# Reading an antibody interface on a DinB-like domain from Pirellulaceae

An antibody that binds this DinB-like domain-containing protein has to satisfy two kinds of chemistry at once. The site is built mostly from helices, with some loop and a little strand. Greasy side chains lie among acidic ones, with a few basic and polar groups nearby. A binder must cover the hydrophobic parts without burying charge that has no partner, and must place its own charges where the target can answer them.

The structures and the outcomes below were all computed, not measured, so whether any of these designs really binds is unknown.

The target sequence is: MNELLRTIEAYAKGPDRLESAVAGLAREQRHAKPGPGDWSIHEVVVHLADSDSVSIERMKRIAAMEEPKLLDYDETAFIRELKPELQTIEDALLLFRVNRRQWSRVLRTLPESIFDRVGHHSVSGPVSLRQMIPLYIEHLEGHLAFIRQKRERLMCPLETEQ

The starting antibody, heavy and light variable domains, is: VH: EVQLVESGGGLVQPGGSLRLSCAASGFTLEDYLIHWVRQAPGKGLEWVASIRASVDLTYYADSVKGRFTISADTSKNTAYLQMNSLRAEDTAVYYCARGKFGHSFFSFFSFEYWGQGTLVTVSS VL: DIQMTQSPSSLSASVGDRVTITCRASQSVEGALAWYQQKPGKAPKLLIYSVSKLASGVPSRFSGSRSGTDFTLTISSLQPEDFATYYCQQFNLYSFTYTFGQGTKVEIK

Predicted complex (target, then binder):
């Protein structure tokens, strides 16, 4: 229980961490592409909002349904085909924040046994709710490291936090 | 230049304790998963523990849960493995490793850079 | 946990031979499988990540593939420097744990 609640709180802090990582960037810096096939910071933030929306829907199915089917999605196709330049960073950040805030509120109240419930992913097979929370913490943290490295190449590093 | 340097290995009696250090340079330790992987003499590789220091999340192999604690001091760019209640089967070379960087999700869960290892011997 | 069974445990091959090493997972895994090379007295080196992607600086004679729960490392034309032990490693998304195969020793002969 204590470790699960620590994990949920780390998940819930994600929005603040994302907003801090992109703070102070000009539009040109957010849209810069560092190389062929690489996403801009803007595209990473849109991707994070998309991924979070998909993951929360999956987690809700696992928590509320009996062994639900969970569909795969093509994250690269979403960025390539769905006009990320029309999806503002402000709305993407807001989606990410509201989704995590609301879902974390629910997660804190669920009985621990619910976290052992399983859904059936079309590619990965069975996944539990307990597993998905740290998975999406790591997903965010990996992209934050990527954003920080892009800022270094743009010569706009974050100031030391504290 | 990415480097990981382990230290703190040595000879210890069963039931004893030892603390390993992994000093990182060439990258910010807080940005990556940091792992301990061990290899008993003449044996294969065994994952031991991992930390994501930015959010203080830790993960352990069943064989070490309750006895080992992974931690990090981000101000020193260093990870640690506190090993308590040591057993003969904990005898191994202990490697520190860094998770891979990239935007491919599954790349985060591979061990891209490794230290030279430090030997821990548990015998009476 | 997911168990990884490597085969063969060892093999001997001549320079220029095609070498194939297999890891079988005890249950379905996601695409988070990696291959490592380890030479005597040295730390492991990442060869392949995400089933089939070459790590930086790894020669193109190395390749990875998957069929169901069977994962394969192939060395298309064995070179003298490829004498080593090879390990597969999976990440278990369910338990957030890592498991290595037992290793395959490749001897140049």

Residues are numbered sequentially along each chain. The prefixes H: and L: mark the antibody's heavy and light chains; residues without a prefix belong to the target.

In the starting model, the acidic pair E138 and E141 faced heavy-chain loops CDR-H1 and CDR-H2. H:R52 formed a salt bridge with E138, and H:D31 formed one with R148. Aromatic residues of CDR-H3 covered F146, L135 and H139, while the light chain sat over P134, L135 and S124.

## H:V55D, H:H103V and L:S95H

This variant put aspartate at H:55 in CDR-H2, valine at H:103 in CDR-H3 and histidine at L:95 in CDR-L3. It scored below the starting design, which remained the best design so far. H:V55 had packed on E141 and H:H103 on F146, while L:S95 had only grazed Q131. The variant's placement was too uncertain to read new contacts. One likely problem is that H:V55D brought a negative charge towards the already negative E141, though the three replacements were not separated.

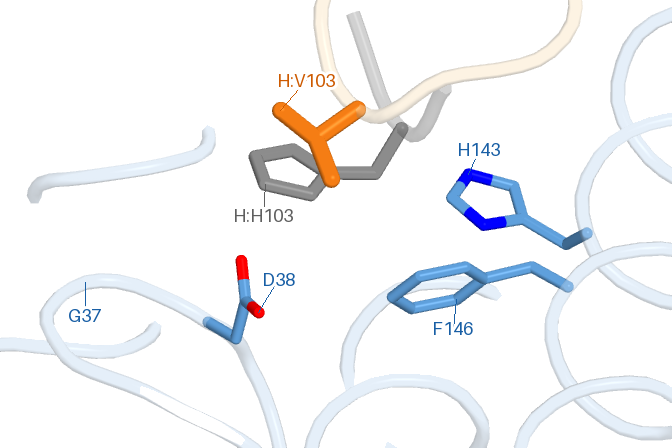
Close-up of H:H103V near the target's G37, D38, H143 and F146, with the variant laid onto the earlier design's pose; the old side chain is gray, the new one orange and the target's residues blue. Dashes in these pictures mark polar contacts in a single prediction; the text goes by what most predictions agree on, which may be fewer bonds.

## H:Y32F, H:Y59I and L:L93R

Here H:Y32 in CDR-H1 became phenylalanine, H:Y59 in CDR-H2 became isoleucine, and L:L93 in CDR-L3 became arginine. The calculation ranked the variant about level with the best design so far, which was kept. Hydrogen bonds from H:Y32 to Q149 and from H:Y59 to E138 disappeared, and H:R52 no longer packed on E138. L:R93 still packed on L135, as the leucine had, but now lay near the like-charged R58. L:F91 gained a contact with L135, which may have offset some of the losses.

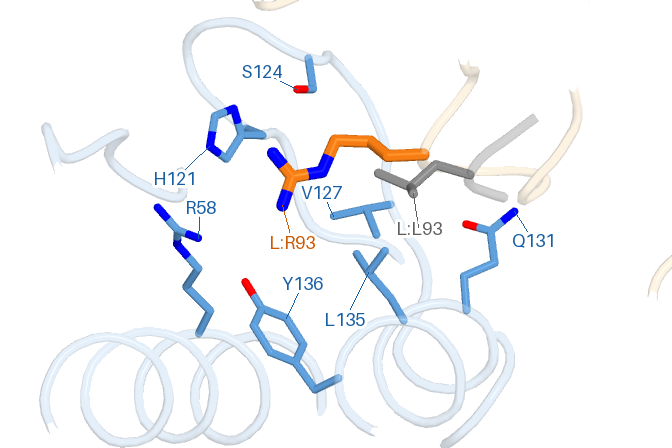
Close-up of L:L93R with the target's R58, H121, S124, V127, Q131, L135 and Y136.

## H:R52Y, H:D56N and L:E30T

Two CDR-H2 residues changed, H:R52 to tyrosine and H:D56 to asparagine, along with L:E30 in CDR-L1, to threonine. Predicted affinity fell, and the starting design stayed in place. H:R52 had packed on E138 and E141 and formed a salt bridge with E138. H:D56 had used its backbone to hydrogen-bond to R6, and L:E30 had hydrogen-bonded to S124. The new pose was not reliable enough to show what replaced these contacts. Tyrosine carries no positive charge to pair with E138, which plausibly contributed.

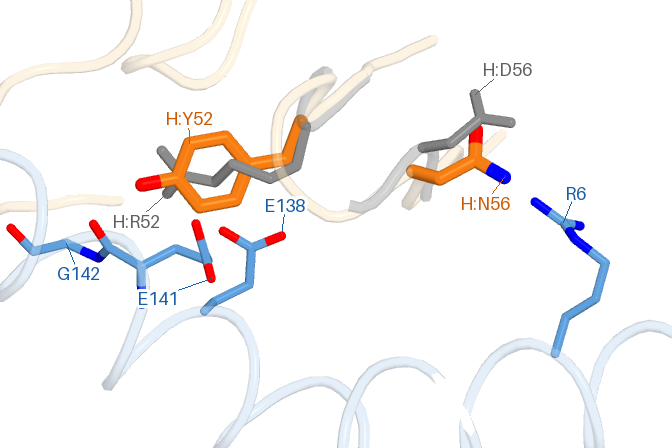
Close-up of H:R52Y and H:D56N near the target's R6, E138, E141 and G142, with the variant laid onto the earlier design's pose.

## H:S54G and L:F96Y

Glycine replaced H:S54 in CDR-H2, and tyrosine replaced L:F96 in CDR-L3. The variant was disfavored by the calculation, so the best design so far did not change. H:S54 had hydrogen-bonded to E141, while L:F96 had packed on P134, L135 and E138. No trustworthy new arrangement emerged. Glycine has no side chain with which to restore the serine's hydrogen bond, a probable cost, but the pair leaves open how much each replacement mattered.

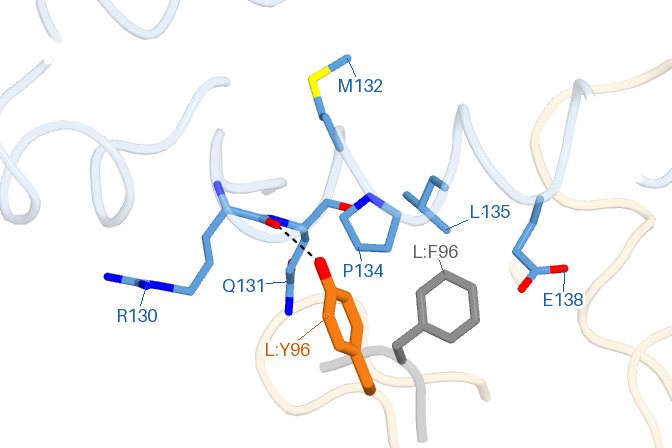
Close-up of L:F96Y with the target's R130, Q131, M132, P134, L135 and E138.

## H:D31W, H:R52Y and H:F101N

This variant carried tryptophan at H:31 in CDR-H1, tyrosine at H:52 in CDR-H2 and asparagine at H:101 in CDR-H3. It was expected to be a weaker binder, and the starting design was retained. The original H:D31 packed on A145 and formed a salt bridge with R148; H:R52 bridged to E138; H:F101 packed on F146 and Q149. The new contacts could not be placed with confidence. Asparagine's polar side chain was probably a poor substitute for phenylalanine against F146, but it was only one of three changes.

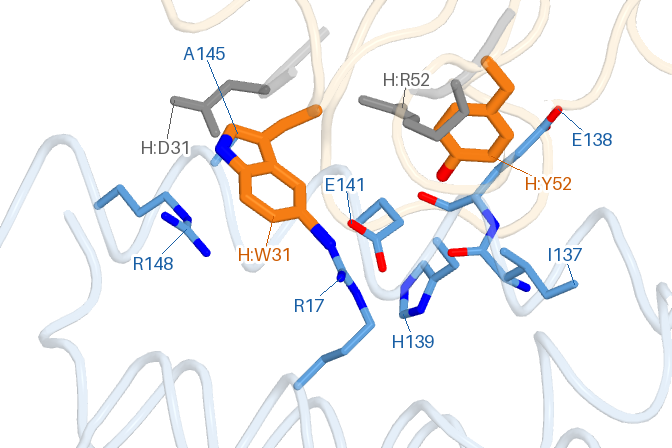
Close-up of H:R52Y and H:D31W with the target's R17, I137, E138, H139, E141, A145 and R148.

## H:L33K, H:S104R and H:F108E

Three heavy-chain residues became charged: H:L33 in CDR-H1 to lysine, and H:S104 and H:F108 in CDR-H3 to arginine and glutamate. The variant scored far above its predecessor and became the best design so far. H:K33 kept the leucine's packing on E138. H:R104 formed a salt bridge with E75, where serine had made no steady contact. H:E108 lost the phenylalanine's packing on G142, while L:Y94 gained a contact with Q131. Placing positive charges near E138 and E75 offers a reasonable explanation, although no variant isolated the three.

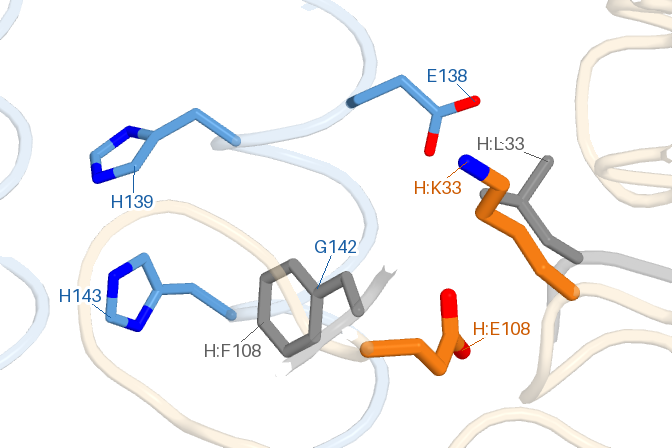
Close-up of H:F108E and H:L33K with the target's E138, H139, G142 and H143.

## L:S28P and L:Y94F

Both replacements were in the light chain: proline for L:S28 in CDR-L1 and phenylalanine for L:Y94 in CDR-L3. Predicted affinity hardly moved, and the charged design was carried forward. L:S28 had only brushed V123, and proline made no steady contact. L:Y94 had packed on S124, V127, Q131 and L135; L:F94 packed on P126, V127 and Q131, with a backbone hydrogen bond to Q131. L:E30 lost its contact with V123, and H:E108 came near the like-charged E138. Keeping an aromatic ring at L:94 may explain why so little changed.

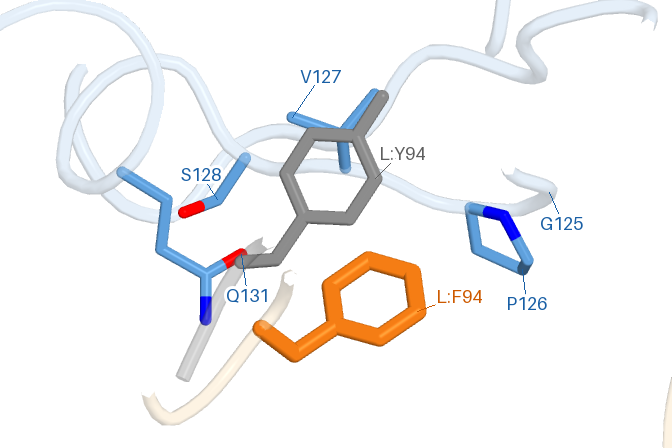
Close-up of L:Y94F with the target's G125, P126, V127, S128 and Q131, with the old binder laid onto the new pose.

## H:V55H, H:Y59S and H:F105Y

In CDR-H2, H:V55 became histidine and H:Y59 became serine; in CDR-H3, H:F105 became tyrosine. The variant scored far below the best design so far, which stood. Before the change, H:V55 packed on I137 and E141, H:Y59 packed on and hydrogen-bonded to E138, and H:F105 packed on H139. The variant's own contacts could not be resolved. Histidine is larger and more polar than valine, so it may have suited the space beside I137 poorly. The other two changes could also have contributed.

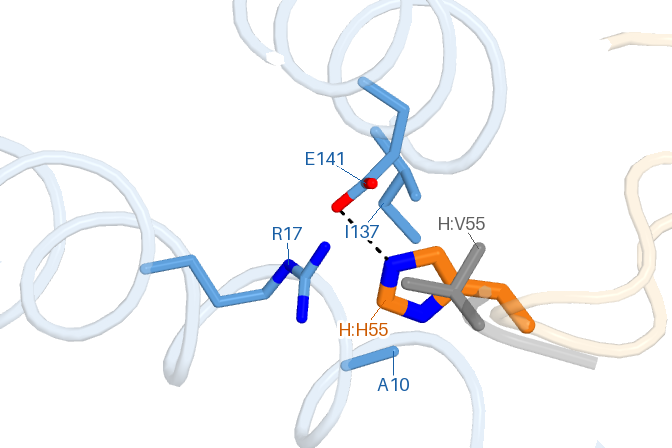
Close-up of H:V55H with the target's A10, R17, I137 and E141.

## H:D31P and L:F96V

Proline replaced H:D31 in CDR-H1, and valine replaced L:F96 in CDR-L3. The calculation strongly disfavored this variant, leaving the best design so far unchanged. H:P31 still packed on R148 but lost the aspartate's salt bridge. L:F96 had packed on P134, L135 and E138, whereas L:V96 made no steady contact. Valine's smaller side chain probably covered too little of that surface. The whole binder also shifted, so the loss cannot be assigned to one position.

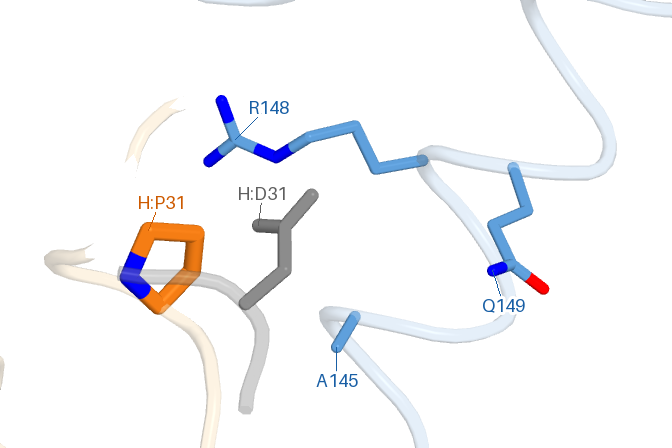
Close-up of H:D31P with the target's A145, R148 and Q149.

## H:L57Y and H:S107L

The leucine at H:57 in CDR-H2 became tyrosine, and the serine at H:107 in CDR-H3 became leucine. Predicted affinity fell sharply, and the previous design was kept. H:L57 had packed on I137 and E138; H:Y57 only skimmed T7, P134 and E138. Meanwhile, H:L107 gained packing on L135 and E138, and H:R104 gained a salt bridge with D72. These additions did not rescue the variant. The larger tyrosine may have fitted poorly where leucine had packed, though H:S107L could also have done harm.

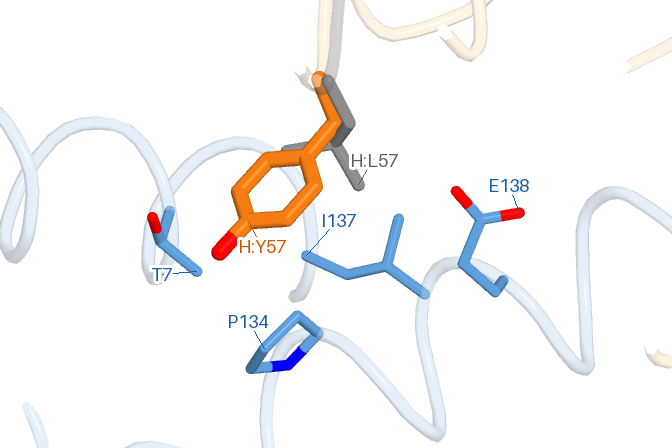
Close-up of H:L57Y with the target's T7, P134, I137 and E138.

## H:F101I and H:H103E

Two CDR-H3 residues changed: H:F101 to isoleucine and H:H103 to glutamate. The variant scored above the best design so far and took its place. H:I101 kept the phenylalanine's packing on A145 and F146. H:E103 still packed on W39 and F146 and kept a backbone hydrogen bond to H143, but also packed on D38, a residue of like charge. H:R104 gained packing on W39, H:E108 moved near the like-charged E138, and H:Y32 lost its hydrogen bond to Q149. This mixture of gains and costs does not clearly explain the improvement.

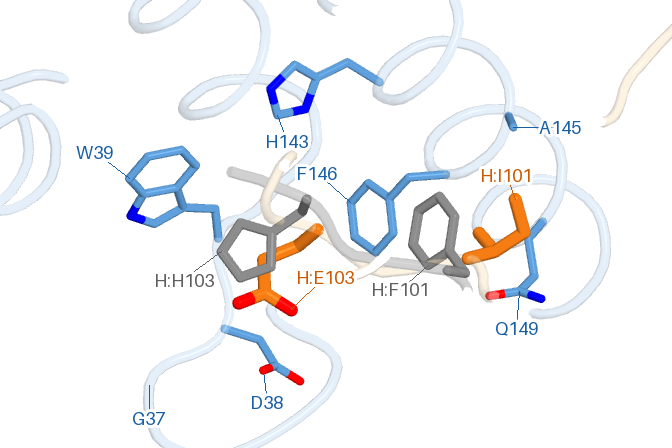
Close-up of H:H103E and H:F101I with the target's G37, D38, W39, H143, A145, F146 and Q149.

## H:I101V and H:S107A

Again in CDR-H3, valine replaced H:I101 and alanine replaced H:S107. The variant was expected to be a stronger binder and became the best design so far. H:V101 retained packing on A145 and F146 and added Q149. Neither serine nor alanine at H:107 made a steady contact. Elsewhere, H:Y32 regained its hydrogen bond to Q149, and L:Y94 gained one to S124. Valine's compact hydrophobic side chain seems compatible with this patch, but the two replacements were not tested apart.

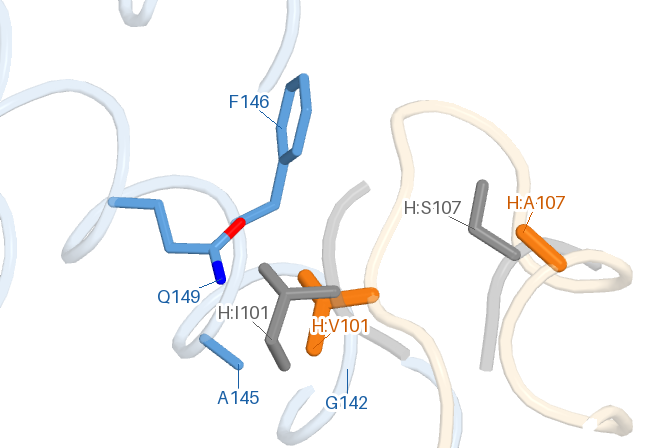
Close-up of H:I101V and H:S107A with the target's G142, A145, F146 and Q149.

## H:Y32N and H:Y59I

Asparagine took the place of H:Y32 in CDR-H1, and isoleucine that of H:Y59 in CDR-H2. The variant scored below the best design so far, which was retained. Hydrogen bonds to Q149 and E138 were lost, as was H:Y59's packing on E138; neither new side chain made steady contact. H:E108 also stopped packing on G142. Lost polar contacts may explain the decline, but H:Y59I had appeared earlier in a variant that broke even, so its cost may depend on its surroundings or its companions.

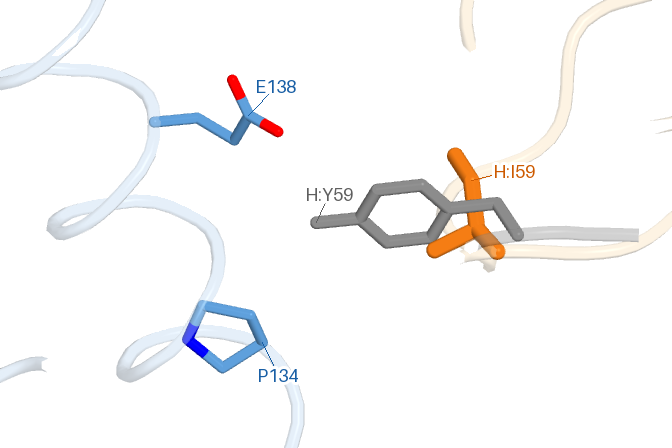
Close-up of H:Y59I with the target's P134 and E138.

## H:D31Y and L:S95T

Tyrosine replaced H:D31 in CDR-H1, and threonine replaced L:S95 in CDR-L3. The result was essentially a tie, and the best design so far stayed unchanged. H:Y31 kept packing on R148 but lost the aspartate's salt bridge. Both serine and threonine at L:95 made only marginal contact with Q131. H:Y32 gained packing on Q149. The retained and added packing may have compensated for the missing salt bridge.

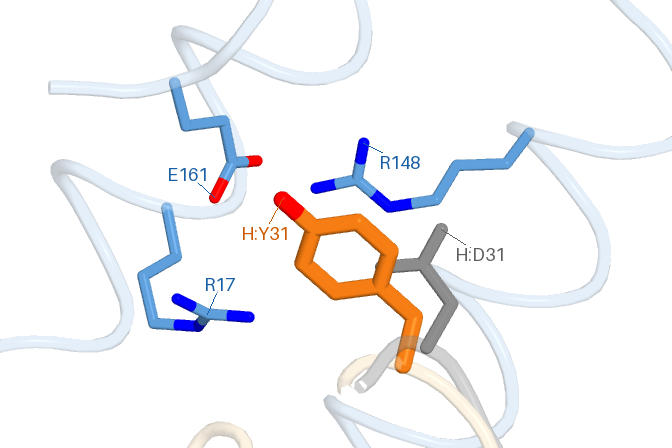
Close-up of H:D31Y with the target's R17, R148 and E161.

## H:R52N and H:V101L

Here H:R52 in CDR-H2 became asparagine, and H:V101 in CDR-H3 became leucine. The variant scored far below the best design so far, which was kept. H:N52 still packed on and hydrogen-bonded to E138, but lost the arginine's salt bridge and its packing on E141. H:L101 packed on A145 and Q149 but no longer on F146. H:K33 also lost a salt bridge with E138, H:D31 its packing on R148, and H:E103 its packing on D38. Losing positive charge beside E138 probably hurt, although H:V101L may have contributed.

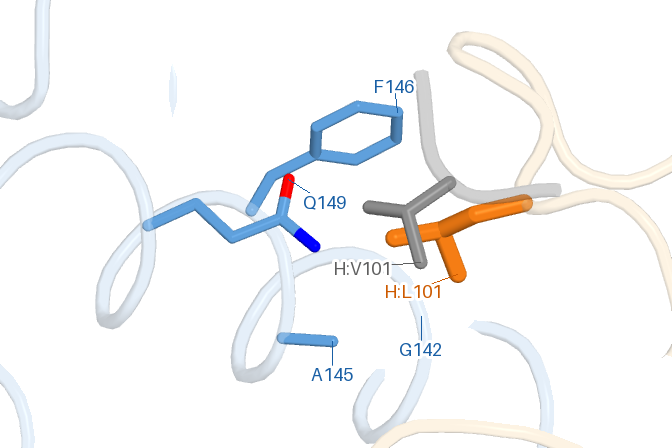
Close-up of H:V101L with the target's G142, A145, F146 and Q149.

## The overall best design

The design that carried H:I101V and H:S107A finished as the overall best, with predicted affinity far above the start. It differed from the starting antibody by H:L33K, H:F101V, H:H103E, H:S104R, H:S107A and H:F108E.

The final sequence is: VH: EVQLVESGGGLVQPGGSLRLSCAASGFTLEDYKIHWVRQAPGKGLEWVASIRASVDLTYYADSVKGRFTISADTSKNTAYLQMNSLRAEDTAVYYCARGKVGERFFAEFSFEYWGQGTLVTVSS VL: DIQMTQSPSSLSASVGDRVTITCRASQSVEGALAWYQQKPGKAPKLLIYSVSKLASGVPSRFSGSRSGTDFTLTISSLQPEDFATYYCQQFNLYSFTYTFGQGTKVEIK

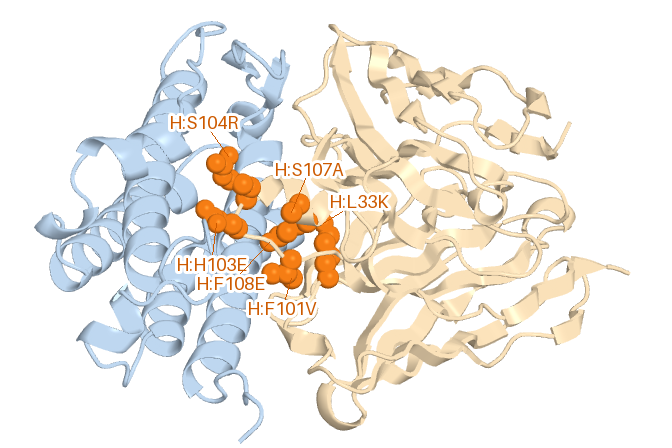
The whole final complex, with the target pale blue, the binder pale orange and the side chains that differ from the start shown as orange spheres.

## What this target wants from a binder

The predictions favor positive charge facing E138. In the final model, H:K33 and H:R52 both formed salt bridges with it. Every variant that replaced H:R52 ranked lower, whether with tyrosine or asparagine, though always alongside other changes. H:R104 joined the large early gain but had no steady contact in the final model, so its lasting role is unclear.

Around I137 and E141, the predictions favor keeping valine at H:55 and leucine at H:57. Aspartate or histidine at H:55, and tyrosine at H:57, appeared only in losing combinations. H:S54 is worth keeping for its hydrogen bond to E141, though its glycine replacement was never tested alone.

Against A145 and F146, compact hydrophobic side chains at H:101 look suitable: isoleucine and then valine accompanied gains, while asparagine and leucine accompanied losses. On the light chain, phenylalanine at L:96 is favored over P134 and L135, since variants with tyrosine or valine fell. An aromatic residue at L:94 also suits the site, with tyrosine and phenylalanine nearly equivalent in the one comparison.

Other positions call for less certainty. H:D31 can pair with R148, yet tyrosine there coincided with a tie. H:Y32 and H:Y59 supply polar contacts whose loss was tolerated in one combination and not in another. Glutamates at H:103 and H:108 belong to the best design despite lying near acidic target residues, so nearby like charge is a caution here, not an absolute bar.